Designing a nanobody against a Buchnera PDZ domain

The target is the PDZ domain of the probable serine protease do-like from Buchnera aphidicola subsp. Acyrthosiphon pisum. The site is a beta strand near the end of the domain, together with part of a neighboring helix and the surrounding loops.

Target sequence: KHNLNSENDYIGIEGVDLSDYIFNEQKVIKVDNVKPHTPASKIGFKKDDIILNVNQKLISNVDELKKFLHSKPKILVFNIKRG

Starting nanobody (VHH): QVQLQESGGGLVQPGGSLRLSCAASGFTFSSAYMSWVRQAPGEGREWVSVISPDGREPYYVDSVKGRFTIARDNVKNTLYLLMDSLKSDDTAVYYCAKSDYRVILLQNLYWGQGTQVTVSS

The two are predicted to dock like this:
């Protein structure tokens, strides 16, 4: 489990707790918690969301997501499975 | 209340062109990130393109880059998708969608009714 809510690690989505997860035999990322009154809650992340890809790129674990976010993309599009 | 109404779809041959339009009302269009999303039969929704509120920063999924152009007219409150060099894989219902933020969750987009694009020989 990853509880890294540093502004430098989760640029643009601060306030999530994320973990590496397996969904349909694919390595993905699960949202374990969303702190209220944060960018993450404002843009609409919910607990138990599964992040399938970001900007159409398959991102297999939290460390890869952090590296992608550090490239500071101007627009982020998350494809999420909810429910 | 937010309304998004897509038009301009149709049947075209491979290599053909179409221009999709989306008429928007019920919100401040010039403040929103606007997207095109598509859904092929039996598939989930695929993000295609997004454009910043001022129209200066378009972004595309790799499979349409160089063939599709997203544009917006903030005077007419209209979003466009100019599609050239169409392929059978582009066959889908195309949806116009809005977001208030540069970070977009596809699950949370507010979307229109859709317009059918069919690319068939």
């Amino acid at each position: 489990k990853h509880n890294l809510n540093s502004e430098n690690d989760y640029i643009g989505i601060e306030g999530v707790d994320l973990s590496d997860y397996i969904f349909n035999e694919q390595k993905v990322i699960k949202v374990d918690n969303v702190k209220p009154h944060t960018p993450a809650s404002k843009i609409g992340f919910k607990k138990d969301d599964i992040i399938l890809n970001v900007n159409q790129k398959l991102i297999s674990n939290v460390d890869e997501l952090k590296k992608f976010l550090h490239s500071k993309p101007k627009i982020l599009v998350f494809n999420i499975k909810r429910g | 209340q937010v309304q998004l109404q897509e038009s301009g779809g149709g049947l075209v041959q491979p290599g053909g062109s179409l221009r999709l339009s989306c008429a928007a009302s019920g919100f401040t269009f010039s403040s929103a990130y606007m997207s095109w999303v598509r859904q092929a039969p039996g598939e989930g929704r695929e993000w295609v393109s997004v454009i910043s509120p001022d129209g200066r920063e378009p972004y595309y999924v790799d499979s349409v880059k160089g063939r599709f152009t997203i544009a917006r007219d903030n005077v007419k409150n209209t979003l466009y998708l100019l599609m050239d060099s169409l392929k059978s894989d582009d066959t889908a219902v195309y949806y116009c969608a809005k977001s208030d933020y540069r970070v977009i969750l596809l699950q949370n987009l507010y979307w229109g009714q859709g317009t059918q694009v069919t690319v068939s020989s």

Every structure and outcome here is computed, and none comes from a binding measurement. Residues are numbered sequentially along each chain, not by an antibody scheme. Each round mutates the incumbent, the best nanobody so far, and is judged against it. CDR1, CDR2 and CDR3 are the nanobody's variable loops.

1. What does S31K/Y101F/Q107E do to the starting design? S31 in CDR1 has no lasting contact, while in CDR3, Y101 rests on the target's helix at K42 and I43, and Q107 grazes target I80. Predicted binding is weaker, so the start remains the incumbent. K31 finds no steady partner, F101 keeps the helix contacts, and E107 sits more fully against I80. No lost contact explains the result, and the three mutations cannot be judged separately.

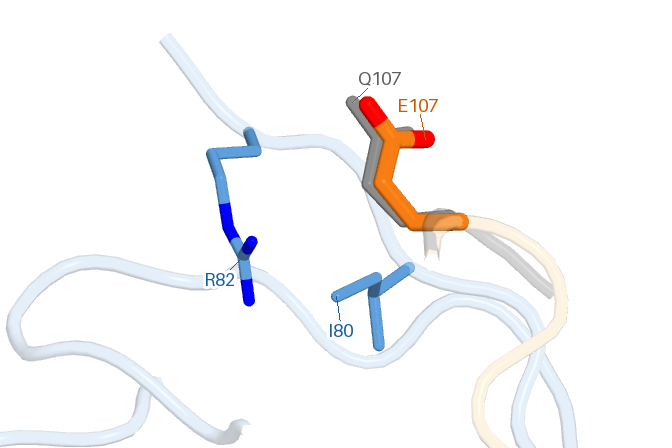
Q107E beside target I80 and R82, with the old side chain in gray, the new one in orange and target residues in blue. Only one of the repeated predictions is pictured each time, with dashes for its possible hydrogen bonds; a bond that most other predictions lack is treated as absent in the text.

2. How does V103Q/L106Y fare in the middle of CDR3? V103 nestles among target G12, I43, L76 and F78, and L106 lies over target V77 and N79 while forming a backbone hydrogen bond with F78. The pair is expected to reduce affinity and is dropped. Q103 hydrogen-bonds to the G12 backbone but leaves F78, and Y106 retains only its contact with N79. A polar group in a greasy spot, the missing backbone bond, or both could be responsible.

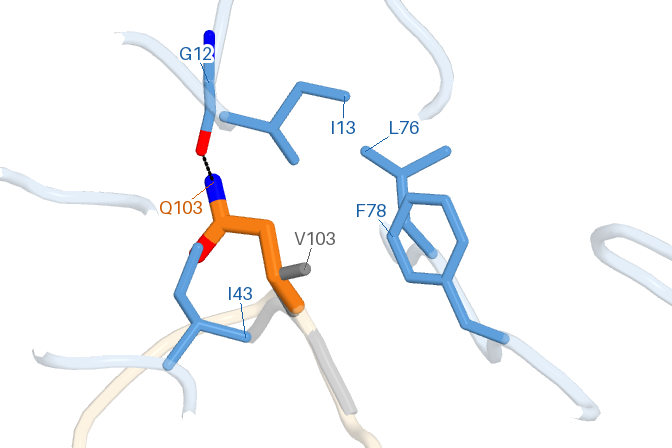
V103Q among target G12, I13, I43, L76 and F78.

3. What happens when Y33V/Y59F replaces two tyrosines? Y33 in CDR1 leans on target I75, and Y59 in CDR2 on target N55. The result is a large predicted loss, and both tyrosines stay. V33 hardly reaches I75, F59 shifts to target K74 and I75, and binder R102 loses its hydrogen bond to the target's P73 backbone. Valine may be too short to cover I75, though removing the hydroxyl at 59 could also matter.

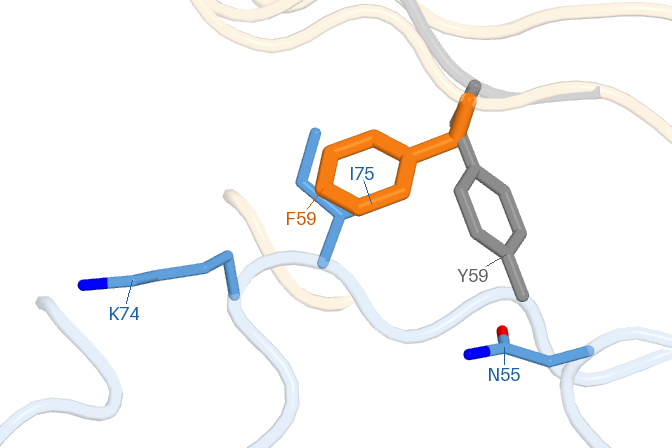
Y59F with target N55, K74 and I75.

4. What about Y101M alone, which changes the ring lying against target K42 and I43? It is expected to enhance affinity and becomes part of the incumbent. M101 touches the same helix residues. Elsewhere, binder Y59 picks up target K74, and binder N108 loses its hydrogen bond to the I43 backbone. Flexible methionine may fit the helix surface more comfortably than bulky tyrosine, although the contacts alone do not show why.

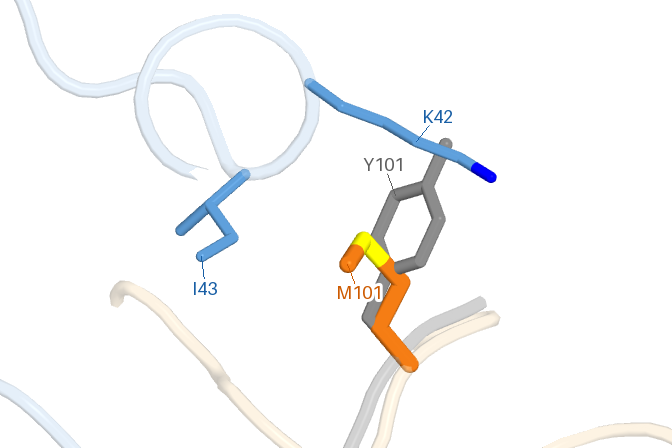
Y101M next to target K42 and I43.

5. Does Q107T change matters, given that the incumbent's Q107 lies against target I80 and R82? This mutation is expected to hurt, and glutamine stays. T107 keeps I80 but not R82. Binder N108 regains its bond to the I43 backbone, but framework residue W47 loses its contact with target N55 and its hydrogen bond to Q56, and binder Y59 leaves K74. In this background, the shorter side chain seems to miss R82 and shift how the nanobody sits.

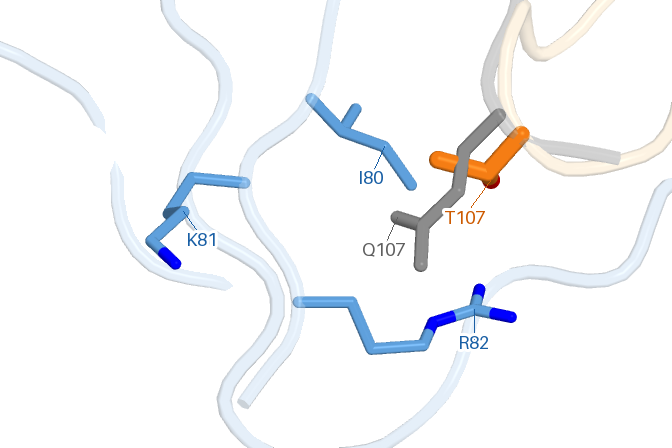
Q107T with target I80, K81 and R82.

6. What follows from Y59H/R102L/I104S? Y59 touches target K74 and I75, and R102 hydrogen-bonds to the P73 backbone. The backbones of R102 and I104 pair with the target strand, with the I104 side chain covering V77. Predicted binding is much weaker, and the set is discarded. The backbone pairing survives and binder L105 gains target I80, but the K74, P73 and V77 interactions all go. This suggests that pairing with the strand needs support from side chains.

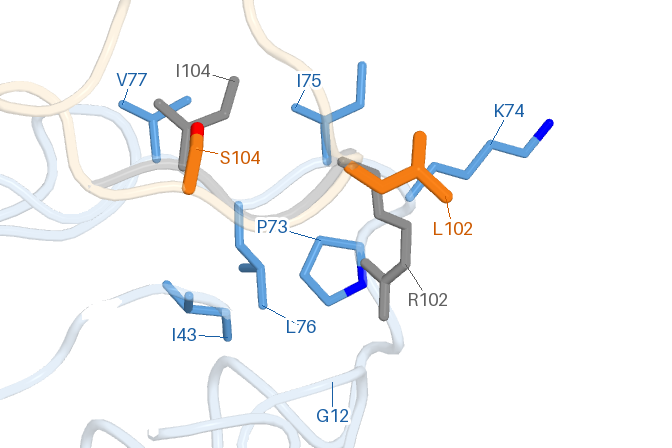
I104S and R102L with target G12, I43 and the stretch from P73 to V77.

7. How does the site take the two aromatic rings of L105F/N108F? L105 sits among target I43, G44, F45 and F78, while N108 only brushes I43, G44 and R82. They are expected to reduce affinity sharply, and neither is kept. F105 retains leucine's partners and adds I80, F108 leans on R82, and binder M101 loses target K42. The contacts do not readily explain so large a loss, though the rings may crowd the loop.

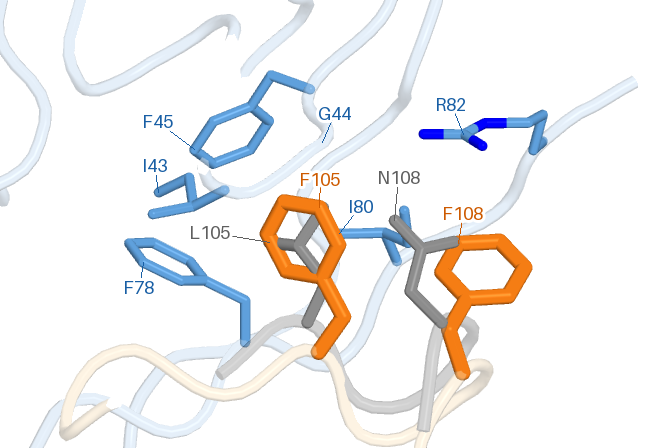
L105F and N108F with target I43, G44, F45, F78, I80 and R82.

8. What if V103W/L106G enlarges one side chain and removes another? V103 contacts target I43, L76 and F78, and L106 touches N79 while pairing with the F78 backbone. A large predicted loss leaves the incumbent in place. The variant cannot be placed reliably on the target, so its contacts are unknown. Tryptophan may be too big for valine's space, and glycine may loosen the paired segment.

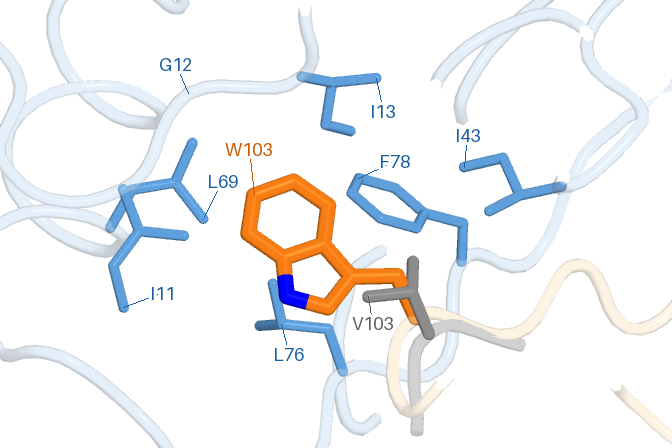
V103W with target I11, G12, I13, I43, L69, L76 and F78.

9. Where does E57D/P58T/L106N lead? In CDR2, E57 forms a salt bridge with target K74 and P58 has no steady partner, while L106 in CDR3 still meets F78 and N79. Predicted binding is stronger, and all three join Y101M in the incumbent. N106 keeps leucine's contacts and adds hydrogen bonds to N79 and the I80 backbone. D57 touches K74 without the salt bridge, T58 skims target I75, and several other contacts rearrange. Asparagine's amide plausibly suits this polar part of the strand, but this round does not isolate it.

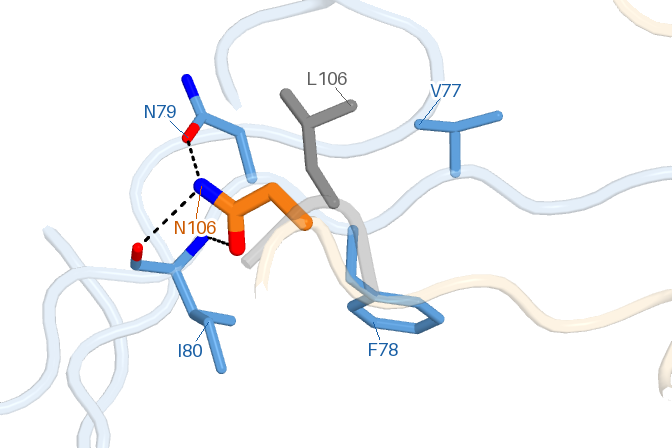
L106N along target V77, F78, N79 and I80.

10. What does a negative charge do in N108D, where asparagine hydrogen-bonds to the target's I43 backbone? Predicted binding is about the same, so N108 stays. D108 gives up that bond and forms a salt bridge with target R82. The exchange appears roughly even, perhaps because water competes well for charges at a protein surface.

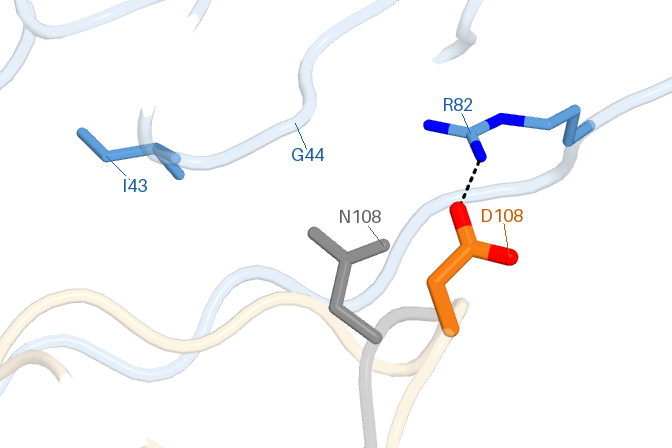
N108D near target I43, G44 and R82.

11. What is the effect of N106A, which trims a residue that hydrogen-bonds to target N79 and the backbones of F78 and I80? It brings a predicted loss, and asparagine is retained. A106 keeps only the backbone pairing with F78. Binder I104 gains target V77, but binder Y59, V103 and Q107 lose N55, I13 and R82, respectively. As a lone mutation, this is good evidence that the side chain at 106 contributes, probably through its polar contacts.

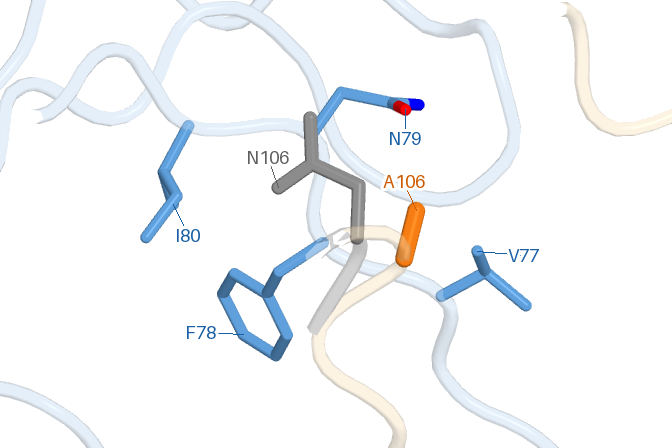
N106A with target V77, F78, N79 and I80.

12. How do the like-for-like swaps Y59W/V103L/I104V turn out? Y59 hydrogen-bonds to the target's N55 backbone and touches I75 and V77. V103 meets target I13, I43, L76 and F78, and I104 pairs with the strand. The trio is expected to hurt badly and is set aside. W59 adds Q56 but loses the hydrogen bond, L103 trades F78 for G12, and V104 preserves the pairing. Binder Y33 also leaves I75, and L105 leaves I80. Like glutamine earlier, leucine at 103 misses F78, hinting that longer side chains fit poorly there.

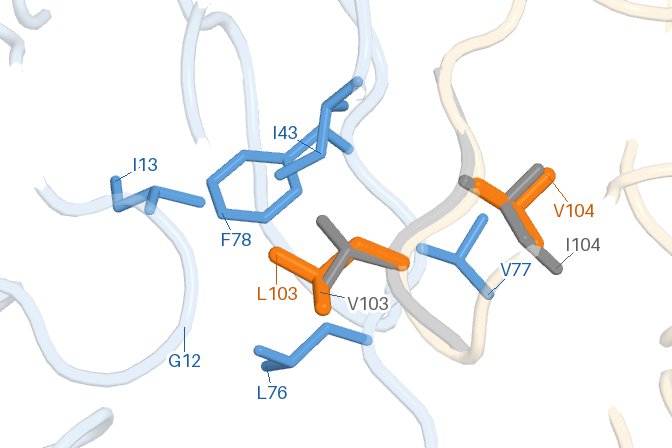
V103L and I104V with target G12, I13, I43, L76, V77 and F78.

13. What comes of S31N/M101H, with S31 lacking a steady contact and M101 resting on target K42 and I43? Predicted affinity hardly moves, and the incumbent stands. N31 has no lasting partner either, and H101 touches only I43. Unless the two mutations offset each other, the K42 contact seems dispensable.

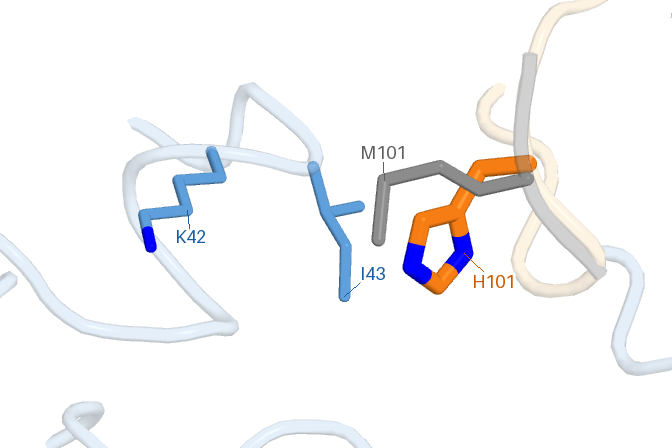
M101H beside target K42 and I43.

14. And what if that CDR1 mutation comes as part of S31N/Q107P? Q107 now lies against target I80 and R82 and hydrogen-bonds to the I80 backbone. Predicted binding is far weaker, so neither is adopted. N31 again makes no steady contact, while P107 touches I80 but loses both the bond and R82. Proline is the likelier cause, since it restricts the backbone and cannot donate a hydrogen bond.

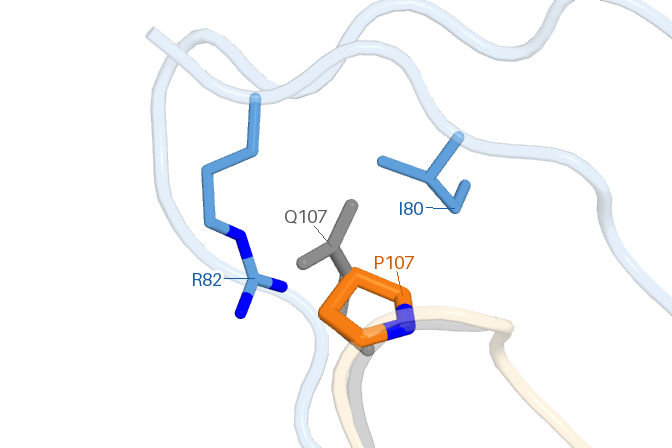
Q107P with target I80 and R82.

15. How does Q107T/L109V compare? It replaces that same glutamine on target I80 and R82, along with a CDR3 leucine that has no stable contact. The pair is expected to help and enters the incumbent. T107 touches both target residues and hydrogen-bonds to R82, while V109 has no steady partner. Framework D62 gains a salt bridge with target K57, and binder W47 and I104 regain Q56 and V77. Binder V103 loses I13, and N106 loses its hydrogen bond to N79. Q107T alone was a predicted loss in round 5, so the difference presumably lies in L109V, the round 9 mutations, or both.

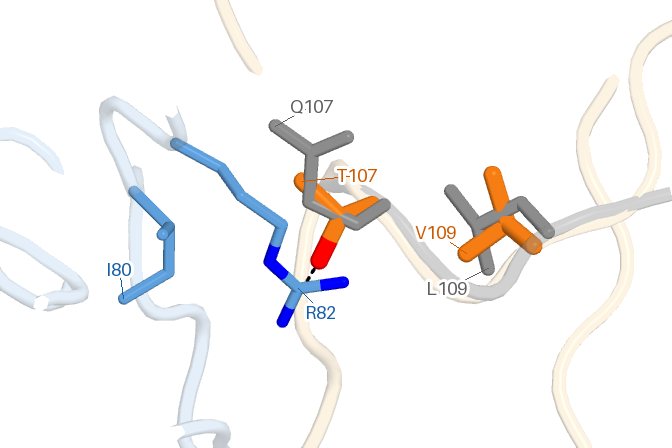
Q107T and L109V with target I80 and R82.

16. What does M101Q/I104F/N106E do along CDR3? M101 lies on target K42 and I43. I104 and N106 pair with the strand, the former covering V77 and the latter meeting N79 and I80. The predicted loss is large, and the incumbent is unchanged. Q101 bonds to the K42 backbone but leaves I43, F104 keeps isoleucine's contacts, and E106 loses I80. Binder T107 also parts from I80 and R82, suggesting that this end of the loop has been displaced.

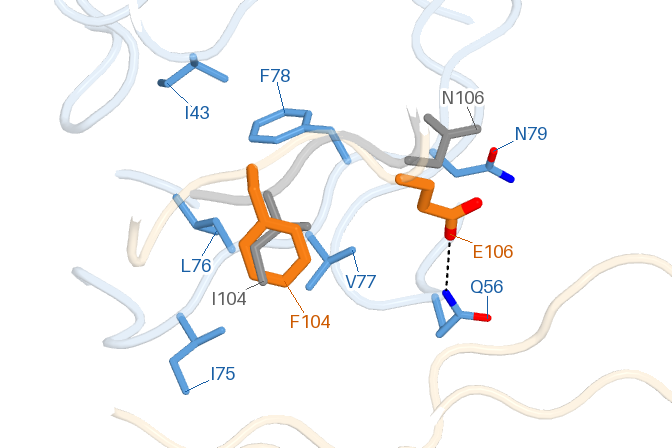
I104F and N106E with target I43, Q56 and the stretch from I75 to N79.

The best design is the one from round 15, carrying E57D/P58T/Y101M/L106N/Q107T/L109V. Its predicted binding is far stronger than that of the start, and its interface is modelled with confidence.

Final nanobody: QVQLQESGGGLVQPGGSLRLSCAASGFTFSSAYMSWVRQAPGEGREWVSVISPDGRDTYYVDSVKGRFTIARDNVKNTLYLLMDSLKSDDTAVYYCAKSDMRVILNTNVYWGQGTQVTVSS

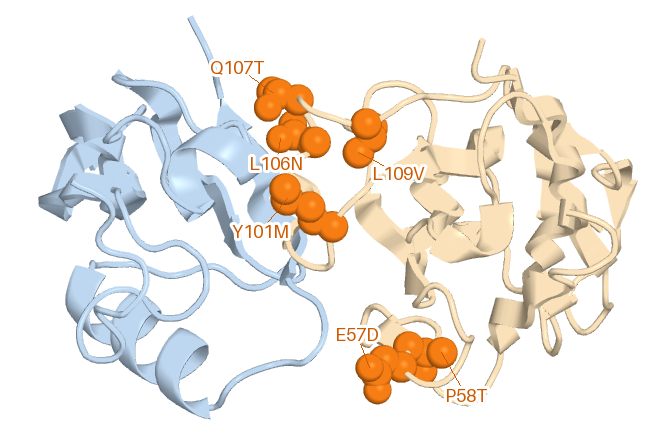
The whole final complex, with the target in pale blue, the binder in pale orange and side chains that differ from the start as orange spheres.

The predictions favor a CDR3 that runs alongside the target strand, with the backbones of binder residues 102, 104 and 106 hydrogen-bonded to target L76 and F78. Aliphatic side chains support that pairing: V103 and L105 sit between target I43 and F78, and I104 covers V77. Binder R102 adds a bond to the P73 backbone. At 101, methionine is preferred to tyrosine against the helix, and histidine appears tolerated.

Farther along the loop, the preference turns to small polar residues. Asparagine at 106 meets target N79 and I80, and either asparagine or aspartate serves at 108. Threonine at 107 reaches target R82, though it is favored only in the company of the other final mutations. Outside CDR3, the favored design keeps Y33, V50 and Y59 around target I75, W47 and V61 against Q56, D57 on K74, and D62 paired with K57.

The predictions argue against alanine at 106. More tentatively, because these mutations came in groups, they also disfavor larger side chains at 103 and 105, replacing I104 or the tyrosines at 33 and 59, and proline at 107.